Side-chain swaps in a minibinder for a DUF111 protein

The starting design is a helical minibinder of 63 residues, set against a DUF111 domain-containing protein from Eggerthellales.

Target sequence: MVLSFDFTENATRGQIFDTLFNAMDEAQHKRFYEIIERAEVPEKHHHDIGEINKTIDALDAPDQVKNDLRSVYAILAAAEAKVHGCDVSQTHFHEVGKAGGIRNALAICAEFYVLAPEEVVATPIQPGEGEIECAHGVLSLPAPATAAILEGMPLAEPRMGGERCTPTSAALIKHFVKSFKE

Starting binder sequence: MKPLEELTYAERNMYKVLKFLFGREFAEKVVDKAIELGVDPASVIKGDGDDIYRNSLRVLRRN

Computed backbone of the complex, before any changes:
Amino acid sequence: MVLSFDFTENATRGQIFDTLFNAMDEAQHKRFYEIIERAEVPEKHHHDIGEINKTIDALDAPDQVKNDLRSVYAILAAAEAKVHGCDVSQTHFHEVGKAGGIRNALAICAEFYVLAPEEVVATPIQPGEGEIECAHGVLSLPAPATAAILEGMPLAEPRMGGERCTPTSAALIKHFVKSFKE
Amino acid sequence: MKPLEELTYAERNMYKVLKFLFGREFAEKVVDKAIELGVDPASVIKGDGDDIYRNSLRVLRRN
């Protein structure tokens, strides 16, 4: 099948997850749940690409899911390195939220694996604009890492206020989407 | 929480997602409260992990 994303207004992890989940049938949902039941992620914060890769290596998940997750995190690590002016091996991930970024990304990679679309297409990506308050002050949108990942990708116009794309969702889009349509 | 065999399909799926994201103890608390209140399991596990956490806290805090 051809999977199509509409990112004109939002390109968040939740939207990506829901679009994939709603495209699956009952048998595919069952396979998805079986994957996440087995793929236990340690209850620790992962601070760098080395820790992430060790966790991925240890996952009880299909090789394709693990390979996709590695690729997504390689994109994230490269973007963080560019933003901070350091080597990829020295990148620092700032995990936010109770689930942690790796569990969100893993779930989406598992959905792509189960759905197995022949082609993935999307509209141009709404990057968002403005500022938000977070635990560490005011964050400009799109975040620097998001902006770095989105370089060279088509962006939706007009820009809409708020956080419409994140570093993780941008990395997932860059890895999985093959072409963009208007 | 009652045995998985006694949960509906939707309730089991809510448990599985919550356990994957937040661990068994949190998942059991949310599932128990959601069943007690008649909350639709699909509404709890909608969105990404941050969305799901907020939904779960809303369930735990309801009377």

The binder's first helix lies along target Tyr33, Ile36, Glu37, Arg103 and Leu106. Further on, binder Asp48 and Asp50 form salt bridges with target Arg13, while the backbones of binder Gly47 and Gly49 hydrogen-bond to target Asp18 and Asn104. Every structure, gain and loss described here is computed rather than measured. Each round makes swaps in the parent, the best binder so far, and is judged against it.

How would binding shift if the binder took on p.Asp48Glu? It is predicted to weaken. In the parent, this loop aspartate rests against target Arg13 and pairs with its charge. Glutamate keeps the charge but is one carbon longer, and the variant finds no reliable placement. Reach may matter as well as charge. The parent stays.

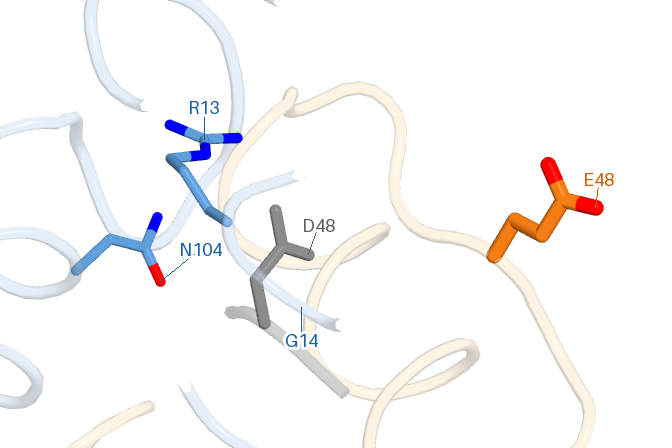
The p.Asp48Glu variant laid onto the parent's pose near target Arg13, Gly14 and Asn104, with the old side chain gray, the new one orange and target residues blue. These views use one predicted model apiece and draw its polar contacts as dashes; some don't hold up in repeat predictions, and the text doesn't count them.

Is the p.Lys16Phe variant a weaker or stronger partner? Stronger, by prediction. The first-helix lysine touches target Tyr33 and Glu37, forming a salt bridge with the latter. Phenylalanine gives up the bridge but touches both, and its ring plausibly suits the tyrosine better. Binder Val17 leaves Tyr33, while binder Tyr9 gains contacts with target Glu26 and His29, and binder Arg12 pairs with Glu26. This variant becomes the parent.

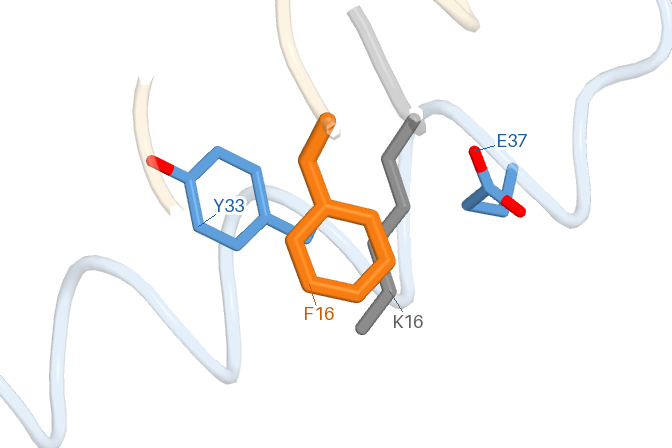
The p.Lys16Phe swap beside target Tyr33 and Glu37.

Is it true that p.Gly47Ser + p.Asp50Asn would impair recognition? Yes, and the predicted loss is large. No dependable pose emerges. Serine restricts the loop backbone that bonds to target Asp18, and asparagine removes a charge that pairs with target Arg13. Either could be responsible, and neither is kept.

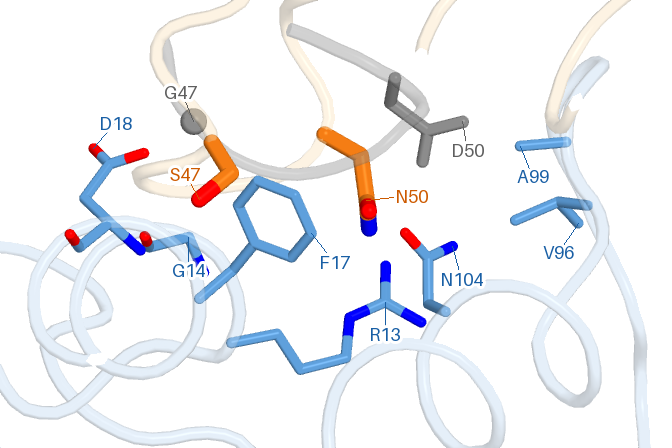
The p.Gly47Ser + p.Asp50Asn variant laid onto the parent's pose near target Arg13, Asp18 and Asn104.

Does p.Leu21Phe damage binding? No, predicted binding improves greatly. The first-helix leucine only grazes target Arg103, whereas phenylalanine lies against both Arg103 and Asn104. The broad ring probably fills space that leucine leaves open. Although binder Tyr9 loses its packing against target His29, the swap carries forward.

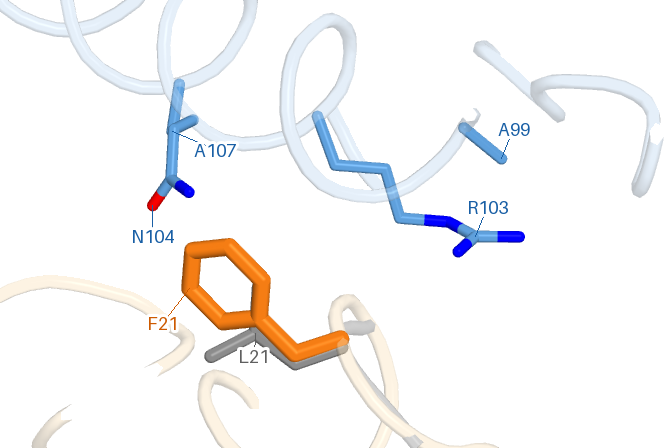
The p.Leu21Phe swap among target Ala99, Arg103, Asn104 and Ala107.

What would p.Tyr9Glu do to binding? It is expected to weaken it sharply. This first-helix tyrosine leans on target Glu26 and hydrogen-bonds to that residue's backbone and to target His29. Glutamate instead brings a negative charge close to Glu26, which likely repels it. Binder Arg12 loses its bridge to Glu26, and binder Asn13 loses contacts with target Phe21 and Tyr33. New contacts further along the helix do not compensate, so the parent stays.

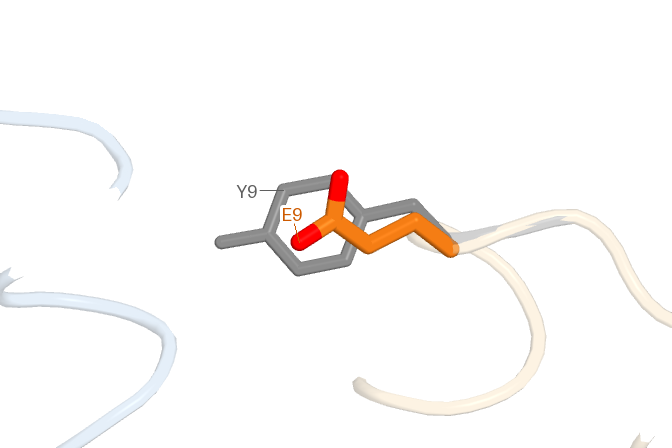
The p.Tyr9Glu swap, with the old binder laid onto the new pose and no target residue close enough to draw.

Would p.Ile45Leu + p.Asp48Glu make a weaker or stronger partner? Much weaker, as modelled. Binder Ile45, in the third helix, touches target Phe21, and binder Asp48 holds target Arg13. Neither replacement keeps a lasting contact, and the bond from binder Gly49 to target Asn104 also goes. Glutamate is already unfavorable alone, so leucine's share is unknown. Both are dropped.

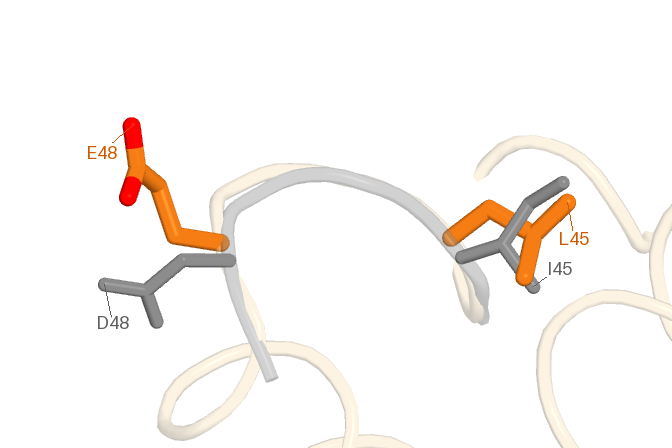
The p.Ile45Leu + p.Asp48Glu swaps, with the old binder laid onto the new pose and no target residue close enough to draw.

Should we expect p.Tyr9Lys + p.Asp50Thr to impair recognition? Yes, predicted recognition falls steeply. Lysine still touches target Glu26 but, despite its complementary charge, forms no salt bridge and loses the tyrosine's hydrogen bonds. Threonine, in the fourth helix, merely brushes target Arg13 where aspartate pairs with it. The two effects cannot be separated, and the parent stays.

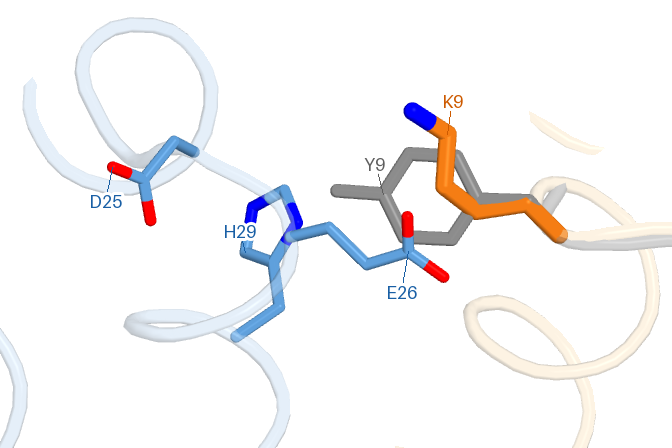
The p.Tyr9Lys swap near target Asp25, Glu26 and His29.

Does p.Leu37Ala + p.Ile52Gln harm binding? No, computed binding improves. Position 37, in the binder's second helix, has no lasting target contact before or after. Position 52, in the fourth, goes from none to a faint touch on target Phe17. These contacts do not explain the gain, and neither swap can be credited alone. Both enter the parent.

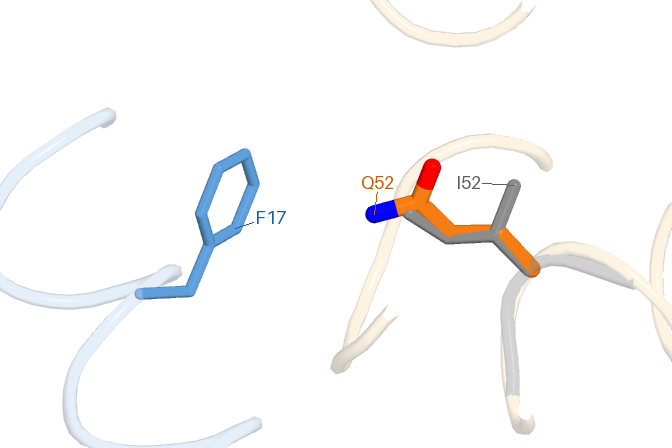
The p.Ile52Gln swap beside target Phe17.

How would binding respond to p.Tyr9Trp? It is predicted to weaken. Tryptophan lies against target Glu26 and His29 but makes neither of the tyrosine's hydrogen bonds, and binder Arg12 loses its bridge to Glu26. Together with the glutamate and lysine variants, this suggests that the site favors tyrosine's combination of ring and hydroxyl. Tyrosine stays.

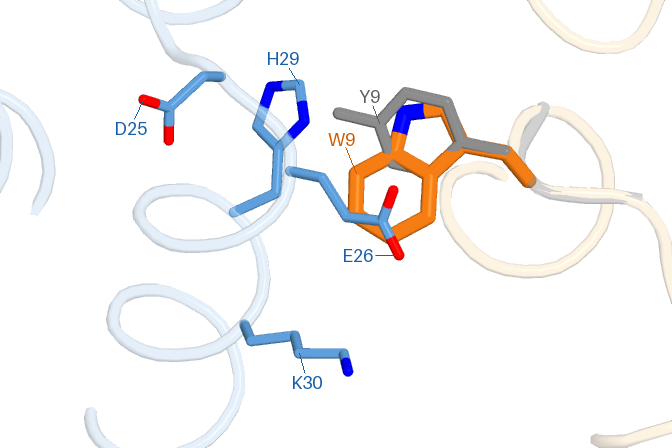
The p.Tyr9Trp swap near target Asp25, Glu26, His29 and Lys30.

Is the p.Asp48Gln variant a weaker or stronger partner? Far weaker, by prediction. Longer and uncharged, glutamine leaves target Arg13 and settles against target Phe17. Binder Phe21 also reaches Phe17, but binder Asn13, Phe20 and Gly49 lose contacts with target Tyr33, Leu106 and Asn104, respectively. The aspartate may help position the whole binder, and it is retained.

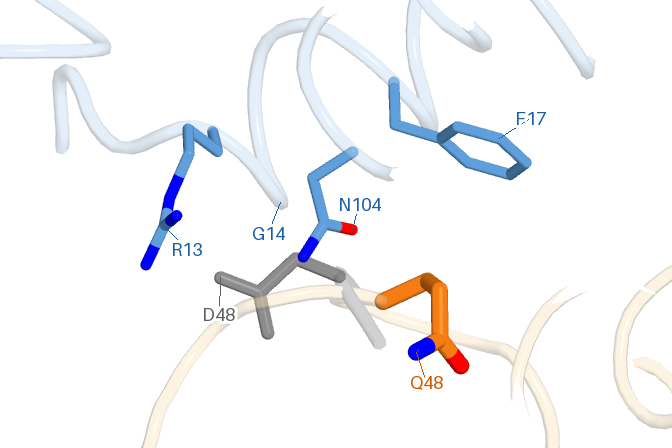
The p.Asp48Gln swap near target Arg13, Gly14, Phe17 and Asn104.

Is it true that p.Asn13Met + p.Lys46Ser would impair recognition? Yes, modelled recognition declines. The first-helix asparagine touches target Phe21 and Tyr33 and hydrogen-bonds to the latter. Methionine keeps Phe21 but trades Tyr33 for target His29. In the loop, serine gains a hydrogen bond to target Asp18, which lysine only skims. Binder Tyr9 and Arg12, however, lose their bonds to target Glu26. The polar losses may outweigh the gain, and neither swap is kept.

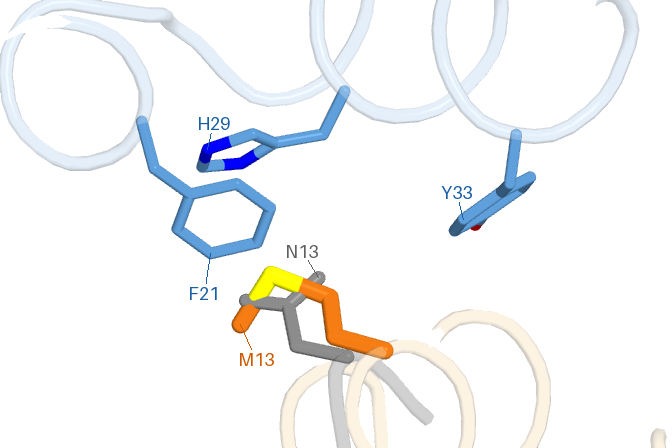
The p.Asn13Met swap among target Phe21, His29 and Tyr33.

Does p.Phe21Leu + p.Asp48Glu damage binding? Yes, predicted binding suffers badly, and the variant has no trustworthy pose. The pair removes the ring beside target Arg103 and Asn104 and lengthens the acid facing target Arg13. Leucine and glutamate are each the poorer option in earlier single swaps, so both probably contribute. The parent stays.

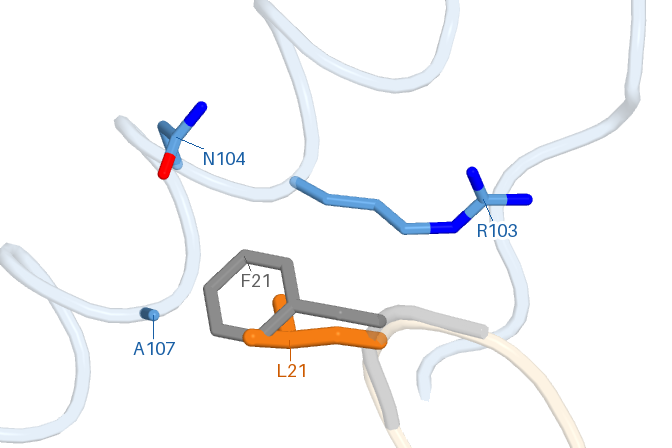
The p.Phe21Leu swap, with the variant laid onto the parent's pose near target Arg103, Asn104 and Ala107.

How would binding shift with p.Phe21Trp + p.Ile45Ser? It is expected to weaken greatly. No convincing placement is found. Tryptophan may be too bulky beside target Arg103 and Asn104, while serine removes the hydrophobic side chain that meets target Phe21. The cause remains open, and both are discarded.

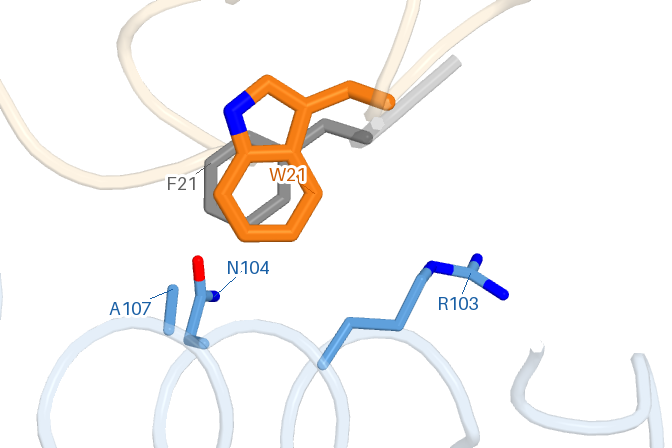
The p.Phe21Trp swap near target Arg103, Asn104 and Ala107.

Is the p.Asp48Thr variant a weaker or stronger partner? Much weaker, as computed. Threonine touches target Arg13 and Asn104 but cannot form a salt bridge, and binder Asp50 loses its own bridge to Arg13. Since glutamate and glutamine also fare worse, this position seems to need both a short side chain and a negative charge. Aspartate stays.

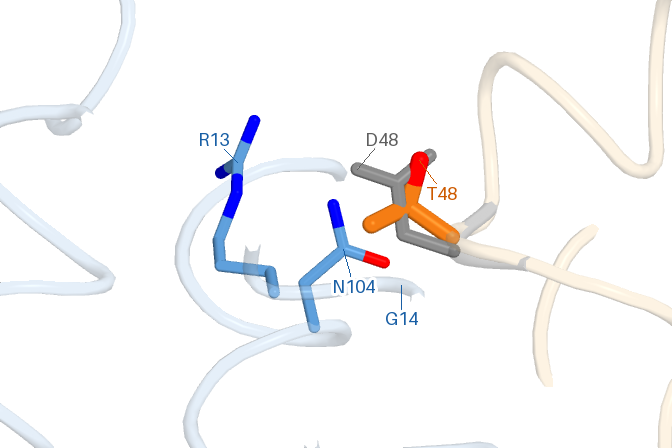
The p.Asp48Thr swap near target Arg13, Gly14 and Asn104.

Would p.Val17Ile + p.Gly49Ser impair recognition? Yes, severely in the prediction, with no reliable pose. Binder Val17 sits against target Phe21 and Tyr33, where an extra carbon might crowd the rings. Serine adds a side chain where the binder's backbone approaches target Asn104. Either could spoil the fit, so the parent stays.

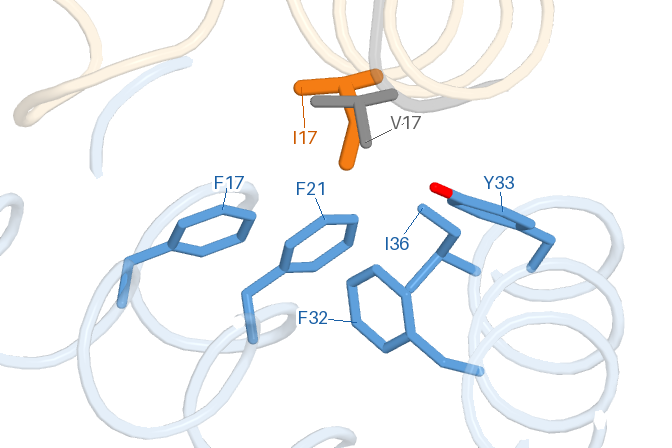
The p.Val17Ile swap near target Phe17, Phe21, Phe32, Tyr33 and Ile36.

The best design overall carries p.Lys16Phe + p.Leu21Phe + p.Leu37Ala + p.Ile52Gln. It is predicted to bind far better than the start, with a confidently modelled interface.

Final binder sequence: MKPLEELTYAERNMYFVLKFFFGREFAEKVVDKAIEAGVDPASVIKGDGDDQYRNSLRVLRRN

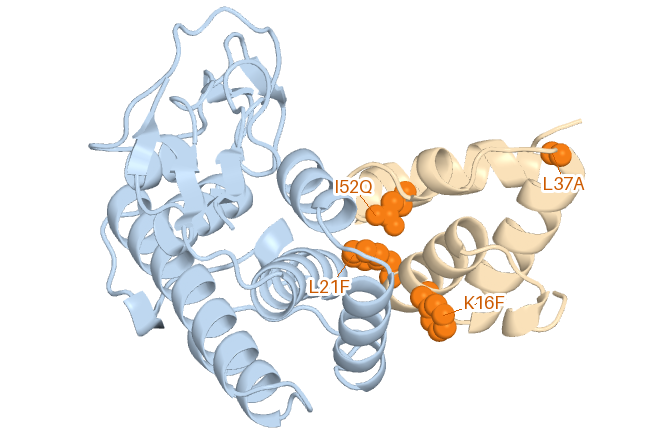
The final complex, with the target pale blue, the binder pale orange and side chains that differ from the start shown as orange spheres.

For this target, the predictions favor an aromatic-rich first helix: binder Phe16 against target Tyr33, binder Phe20 against target Ile36, Arg103 and Leu106, and binder Phe21 against target Arg103 and Asn104. Binder Asn13, Val17 and Ile45 cover target Phe21 with modest-sized side chains. Polar contacts flank this patch, with binder Tyr9 hydrogen-bonding to target Glu26 and His29, and binder Arg12 and Lys19 pairing with target Glu26 and Glu37.

The predictions also favor a short acid, Asp48, facing target Arg13. Binder Asp50, Gly47 and Gly49 look worth keeping too, although they are changed only in paired swaps. The predictions argue against lengthening or neutralizing binder position 48, placing an acid beside target Glu26, or trading Tyr9's hydrogen bonds for bulk.